# Reshaping a minibinder against ribosome-binding factor A

The surface we set out to cover belongs to ribosome-binding factor A from Synergistales. It runs from a helix near the start of the chain, across a strand and its neighbouring loops, to a helix near the end. Our binder was a 73-residue minibinder with three helices.

The target: MDKLRVERVNKEMMREISEFLLNNTKDPTLKKAVITEVRCTNDLSLAKVYFTSIDKSELEEIGKSLNNLAGALSGIVCRQMRLRIAPKLVFVVDDSEDRAQRIEALLNKIAQENPKDDKDDEGSHE

The starting binder: GPEEDEAELEELVEHYDFIVLQYRAALYVESGEAAYRRALGVYRRRRARLRSSAAKLRFLLRQIRYVRRLAAQ

The two are predicted to dock like this:
């Protein structure tokens, strides 16, 4: 399977799952789910769907509800993306610490190589 | 090198922009459409003022932390 095709499938699947949860469920707990990454196998038979929440105390409940919906979501994704095979979806709590660390390292590297770019965060206060 | 770093930053900006949009939708799930749309407009205007991918990515990471802090209150 083409790596670029799998990457495109991952990105599109992430968007389709998130939009479905927001627009097609009445459960506020599921609407609080944030889909952060999809990692599909090269043959598209399995996708790990990483998620988090604005409210960390609900992660276990959200995970159970997402995995209970996995079959329905697989069918929806398959139809919307016109896939030949519906991937099995497994929802996994996101450990964003590793990715955040890599991003901070990249930003620090770029700041060291291009010091003048550090000023471009105008108007952003936290 | 720098070209590869910029491409990686652009992909991360696209990825985290969508994550921030999900966090903001979650924050406003019970506040109603008008409040959500106003907050989304402010967010989009602030993002549009940033000129580089690095600045956009820093802003997006700060937005996630900000939204989480608001929810914890």
């Amino acid at each position: 399977m083409d790596k670029l095709r799998v990457e495109r499938v991952n990105k599109e699947m992430m968007r389709e799952i998130s939009e479905f949860l927001l627009n097609n469920t009445k459960d506020p707990t599921l609407k609080k789910a944030v889909i952060t990454e999809v990692r599909c196998t090269n043959d598209l038979s399995l996708a790990k769907v990483y998620f988090t929440s604005i409210d960390k105390s609900e992660l276990e409940e959200i995970g159970k509800s997402l995995n209970n919906l996995a079959g329905a979501l697989s069918g929806i994704v398959c139809r919307q993306m016109r896939l030949r095979i519906a991937p099995k979806l497994v929802f996994v709590v996101d450990d964003s610490e590793d990715r955040a660390q890599r991003i901070e390292a990249l930003l620090n590297k770029i700041a060291q190589e291009n010091p003048k770019d550090d000023k471009d965060d105008e108007g952003s206060h936290e | 090198g720098p070209e590869e770093d910029e491409a990686e930053l652009e992909e991360l900006v696209e990825h985290y922009d969508f994550i921030v949009l999900q966090y903001r939708a979650a924050l406003y799930v019970e506040s109603g459409e008008a409040a959500y749309r106003r907050a989304l407009g402010v967010y989009r205007r602030r993002r549009a003022r940033l000129r580089s991918s690095a600045a956009k990515l820093r802003f997006l990471l700060r937005q996630i932390r900000y939204v989480r802090r608001l929810a914890a209150q």

Every structure and outcome here was computed, with effects on binding predicted from modelled interfaces and none measured. A script chose the changes, making each mutant from the best design so far and comparing the two.

## L12->W/Y23->L

We began on the binder's first helix, where L12 touched target I103 and Y23 lay against target V34 and I54. The predicted verdict was greatly reduced binding. W12 added target R99, and L23 kept both of tyrosine's partners. The contacts did not explain the loss, though tryptophan may have crowded its site or leucine covered too little.

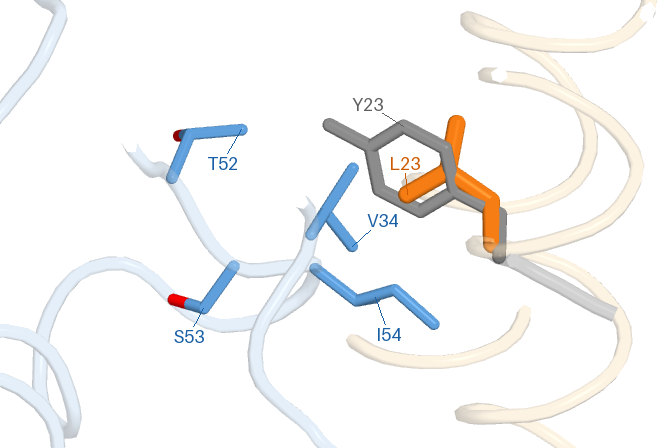
Y23->L beside target V34 and I54, with the old side chain gray, the new one orange and target residues blue. Dashes in these pictures mark polar contacts in a single prediction; the text counts only contacts that most of the models share.

## A26->P/A71->L

Binder A26 touched target K32, and A71 touched target I54. Once these changes were made, the modelled grip was far looser. L71 still met I54, but P26 only grazed target K31. Proline lacks the backbone hydrogen that a helix needs, so it may have distorted this stretch.

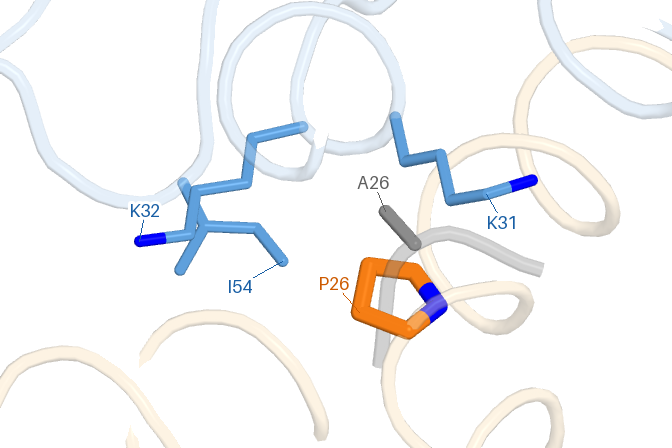
A26->P near target K31, K32 and I54.

## E8->K/Q22->K/R51->Q

Binder E8 touched target L106, while R51 had no lasting partner. Q22 nestled against target S18, V34 and I35, hydrogen-bonding to S18 and the I35 backbone. These changes were predicted to impair binding severely. K8 lost contact, Q51 brushed target D118, and K22 traded the hydrogen bonds for a salt bridge to target E19. That may have been a poor exchange, although no change was tested alone.

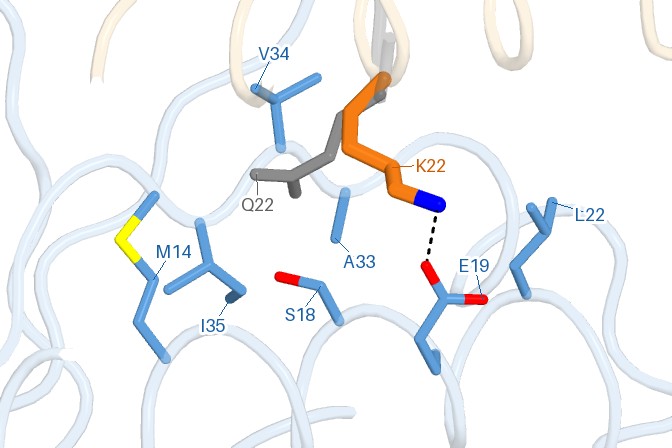
Q22->K among target S18, E19, V34 and I35.

## L9->M/I19->M

Binder L9 rested on target L106 and I110, and I19 on target M14 and T36. The computed verdict was essentially unchanged binding. M9 kept both partners, while M19 held only T36. Methionine apparently preserved enough hydrophobic character, but neither change was kept.

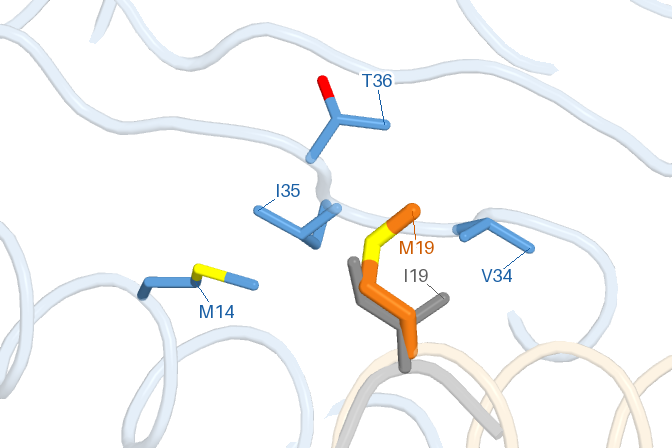
I19->M beside target M14 and T36.

## L50->I/L57->M

Binder L50, in a loop, touched target D121, and L57, on the third helix, met target I103 and L107. With these changes, the binder was predicted to hold on more tightly, and it became the best design so far. I50 left the target, while M57 kept leucine's partners. Binder P2, L9 and Y16 gained contacts with target E113, L107 and R99 respectively, perhaps reflecting a better seat on that helix.

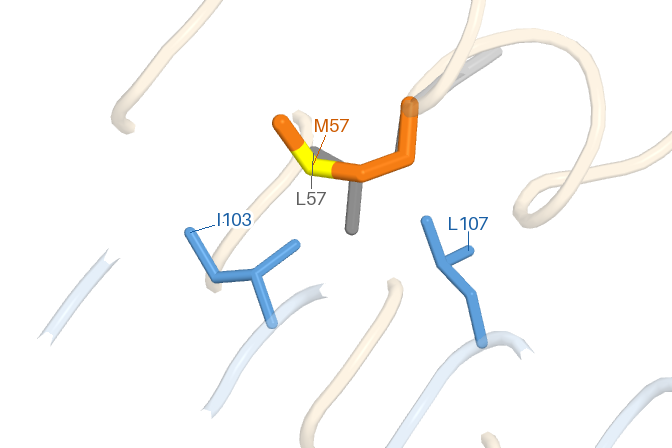
L57->M against target I103 and L107.

## D5->K/R24->K

Binder D5 touched target L106 and I110 and formed a salt bridge with K109, but sat near the like-charged E113. R24 made no regular contact. The pair made little difference to predicted binding and was dropped. K5 paired with E113 instead, and K24 stayed free. With both charges available on the target, one salt bridge seems to have replaced another.

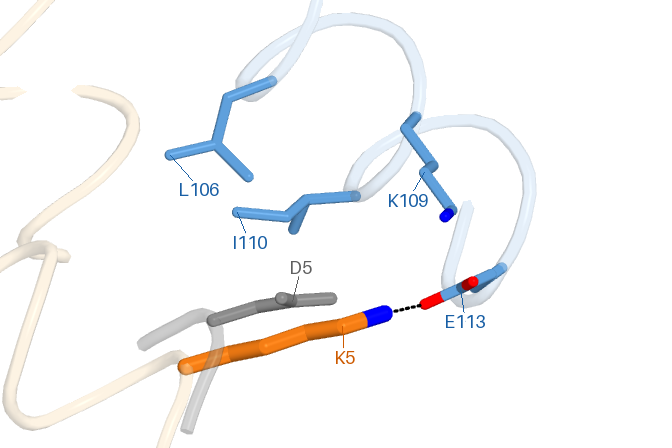
D5->K near target K109 and E113.

## F18->G/F59->D

Binder F18 covered target M14, R15 and S18, whereas F59 had no stable partner on the target. The predicted verdict was sharply reduced binding. Neither new residue engaged the target, and the binder shifted position. Losing the aromatic ring plausibly removed an anchor, though glycine and aspartate could also have weakened the binder's helices.

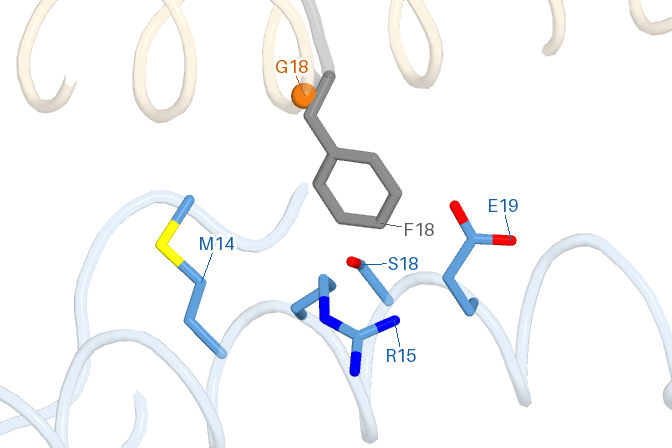
F18->G opposite target M14, R15 and S18.

## Q22->Y/E30->Q

Binder Q22 hydrogen-bonded to target S18 and the I35 backbone, and E30 formed a salt bridge with target K32. Once both were replaced, the predicted grip tightened, and we carried this mutant forward. Y22 lay against target S18 and L22 without those hydrogen bonds, while Q30 and binder R68 reached target I54. Covering more hydrophobic surface may have outweighed the lost polar contacts.

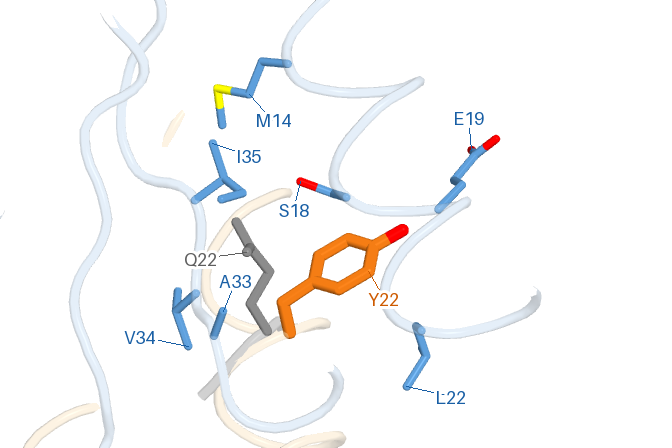
Q22->Y among target S18, L22, V34 and I35.

## E8->R/L27->Y

Binder E8 leaned on target L106, and L27 just brushed target I54. These changes were predicted to impair binding badly. R8 kept L106 and Y27 met I54 more fully, but binder V29 lost target P28, K31 and K32. The larger ring may have displaced that end of the helix, or a positive charge may not suit position 8, where lysine had also accompanied a loss.

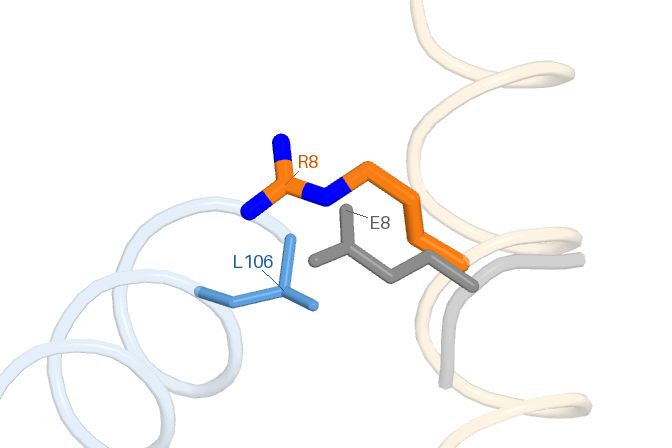
E8->R beside target L106.

## A55->G/A71->G

Binder A55 grazed target D120, and A71 sat against target I54. The modelled verdict was about the same binding, so both alanines stayed. G55 lost contact and G71 scarcely reached I54, suggesting that neither methyl group contributed much.

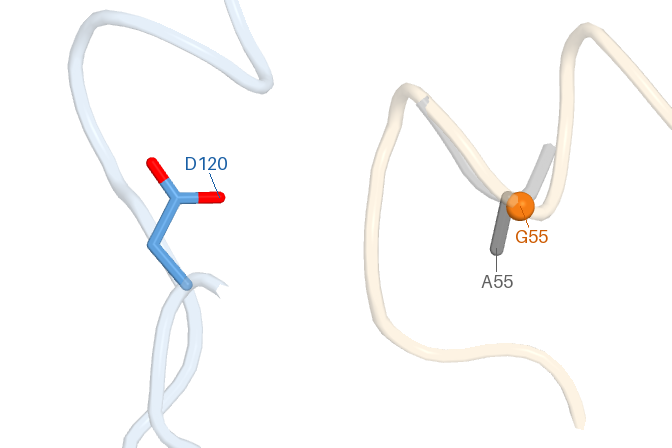
A55->G near target D120.

## A7->E/I50->L/M57->L

Binder A7 and I50 had no settled contacts, while M57 touched target I103 and L107. With this mutant, the expected grip was about as tight as before, and we kept the best design so far. E7 stayed free, L50 brushed target D121, and L57 retained methionine's partners. Undoing the earlier changes at 50 and 57 thus cost little, at least alongside E7, which cautioned against crediting methionine itself.

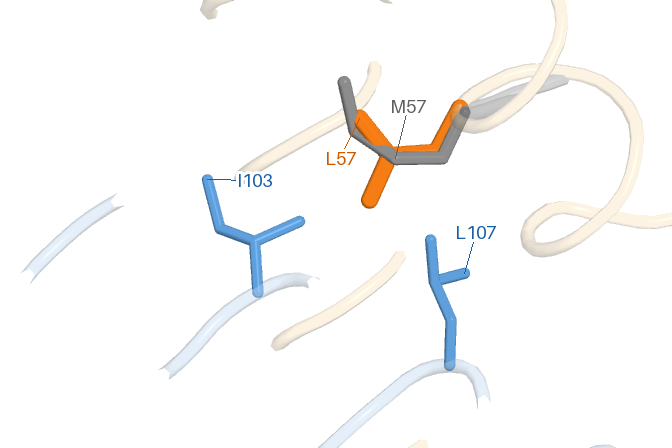
M57->L against target I103 and L107.

## Y22->Q/A48->P/I50->L

Binder Y22 rested against target S18 and L22, while A48 and I50 stood clear. This combination was predicted to improve binding, and it became the best design so far. Q22 recovered its hydrogen bonds to target S18 and the I35 backbone, now with Q30 also present. P48 made no contact, L50 grazed target D120, and binder R68 bonded to the target's I54 backbone. The restored bonds may have helped, as might proline stiffening the end of the second helix.

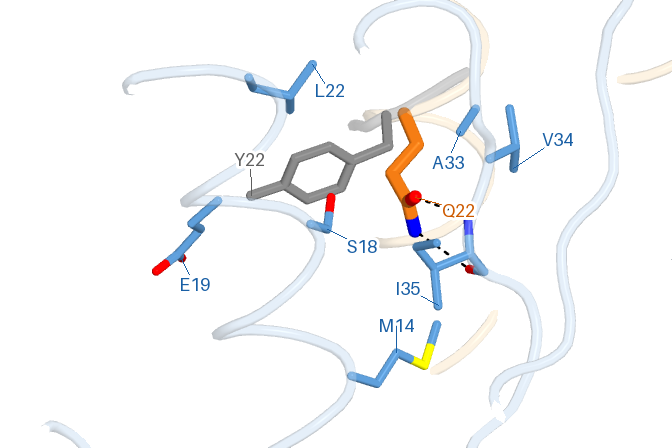
Y22->Q among target S18, L22, V34 and I35.

## E11->D/V42->H

Binder E11 formed a salt bridge with target K11, and V42 had no steady partner. The predicted verdict was no real change in binding, and we moved on without either. D11 kept the bridge and H42 stayed off the target, so the shorter acid apparently sufficed.

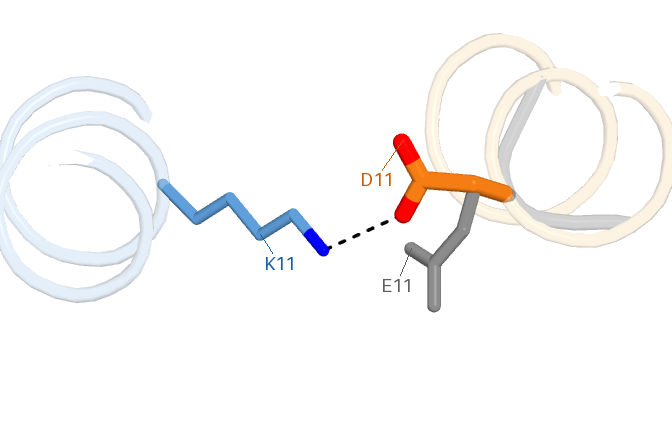
E11->D beside target K11.

## A26->K/R46->A/Y66->W

Binder A26 touched target K32 and I54, R46 paired with target E126, and Y66 had no lasting contact. Once all three were changed, the computed grip was looser. A46 and W66 sat free, while K26 hydrogen-bonded to the backbone of target K31 and A33. However, binder L27 lost target I54, and V29 lost target P28 and K31. The long lysine may have made its contacts at its neighbours' expense.

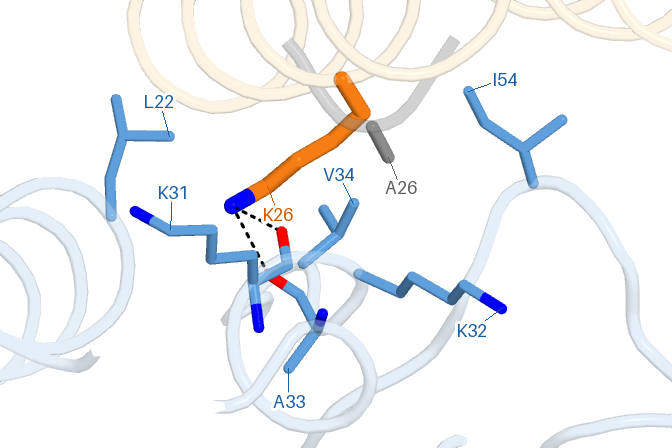
A26->K among target K31, K32, A33 and I54.

## A25->R/Q30->S

Binder A25 touched target L22, and Q30 touched target I54. The changes left predicted binding much as it was, and neither was kept. R25 retained L22 and added a salt bridge to target E19, while S30 only skimmed target K32 and I54. A gain may have offset a loss, or both may have mattered little.

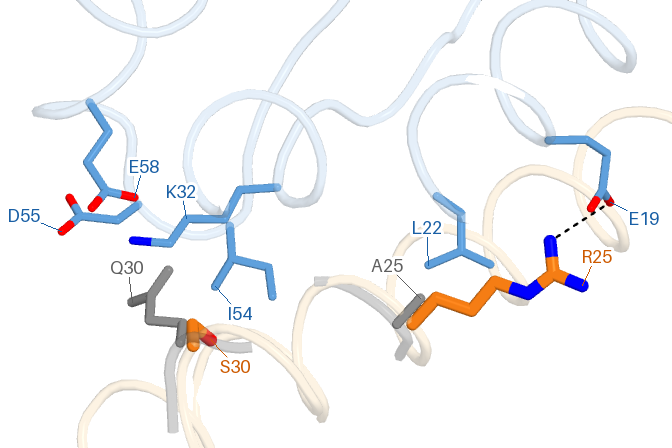
Q30->S and A25->R near target E19, L22, K32 and I54.

## E6->L/R46->A

Binder E6 brushed target I110, and R46 held its salt bridge to target E126. The computed verdict was roughly unchanged binding, so we kept the originals. L6 likewise only grazed I110, and A46 lost the bridge. That link to the target's tail looked dispensable, pointing to K26 or W66 as the cause of the earlier loss.

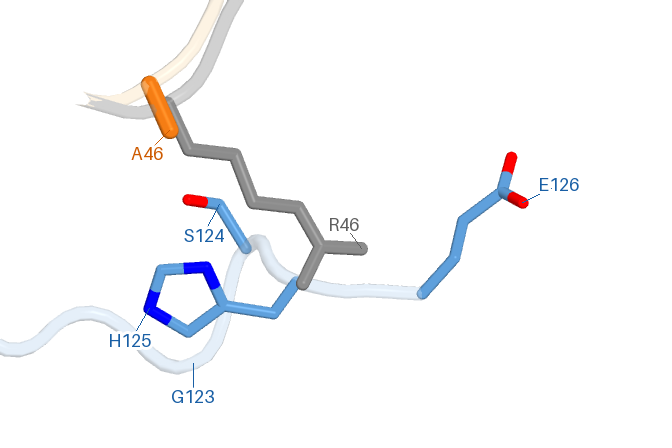
R46->A near target E126.

## P2->H/I19->N/A54->M

Binder P2 touched target E113, I19 lay against target M14 and T36, and A54 grazed target L107. After these changes, the binder was predicted to grip far more loosely. H2 kept E113, and M54 reached target L107, I110 and A111. N19 gave up isoleucine's partners for a hydrogen bond to the target's I35 backbone. Since methionine had been tolerated at 19, losing hydrophobic character there was a plausible cause, though not an isolated one.

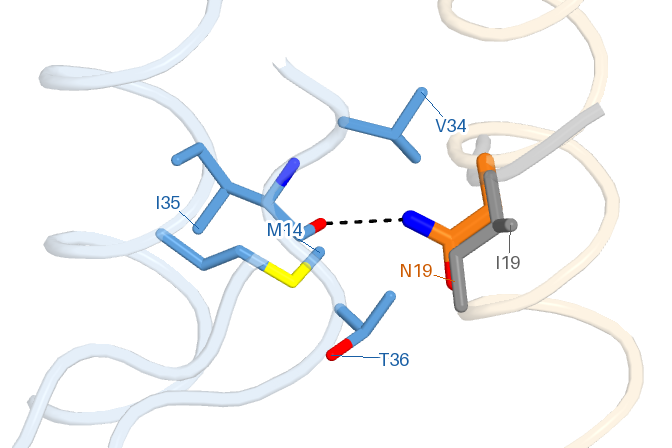
I19->N beside target M14, I35 and T36.

## Q22->D/A26->L/Y66->W

Binder Q22 bonded to target S18 and the I35 backbone, A26 touched target K32 and I54, and Y66 remained free. These changes were predicted to impair binding greatly. D22 kept the S18 bond but lost I35, perhaps because it is shorter and lacks glutamine's hydrogen-bond donor. W66 made no contact. L26 kept alanine's partners, yet binder L27 and V29 again lost contacts, suggesting that bulk at 26 may also have contributed.

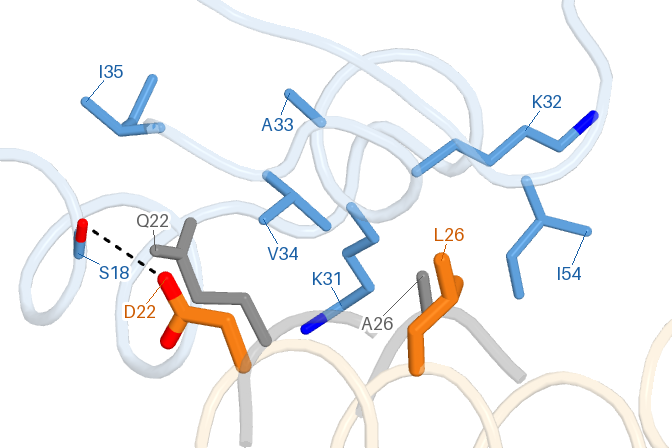
Q22->D and A26->L among target S18, K32, V34, I35 and I54.

## What this target wants from a binder

The best design overall came from Y22->Q/A48->P/I50->L and differed from the start by E30->Q/A48->P/L57->M. It was predicted to bind far better than the starting design, with a confidently modelled interface.

Its sequence: GPEEDEAELEELVEHYDFIVLQYRAALYVQSGEAAYRRALGVYRRRRPRLRSSAAKMRFLLRQIRYVRRLAAQ

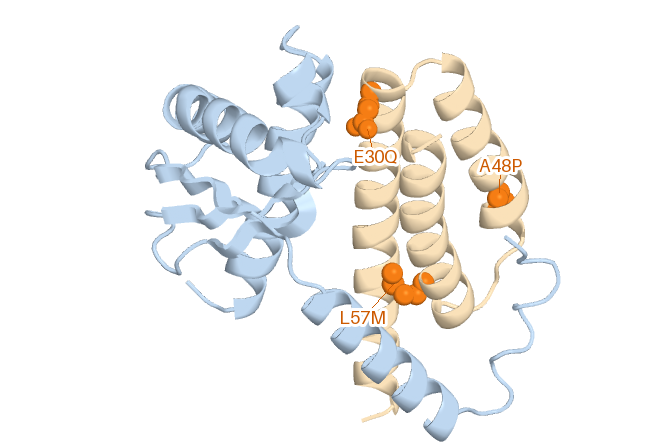
The final complex, with the target pale blue, the binder pale orange and the side chains that differ from the start as orange spheres.

The predictions favored an interface carried mainly by the binder's first helix, with an aromatic ring at 18 over target M14, R15 and S18, and a hydrophobic side chain at 19 against target T36. At 22 they favored an uncharged residue, with glutamine bonding to target S18 and I35 in the best design and tyrosine also workable. Further along, the preferred binder residues were Y23, a small A26, L27 and Q30, gathered around target I54.

Against the target helix bearing I103, L106, L107 and I110, the models favored leucine at binder position 12 and accepted leucine or methionine at 9 and 57. Either acid served at binder position 11, while the salt bridges from 5 and 46 seemed negotiable.

The predictions argued against proline or bulk at 26, a charge at 22, glycine at 18, asparagine at 19 and a positive charge at 8. Each of those came with other changes, so the blame remains an inference. Extra contacts alone were a poor guide, especially when neighbouring residues lost their own.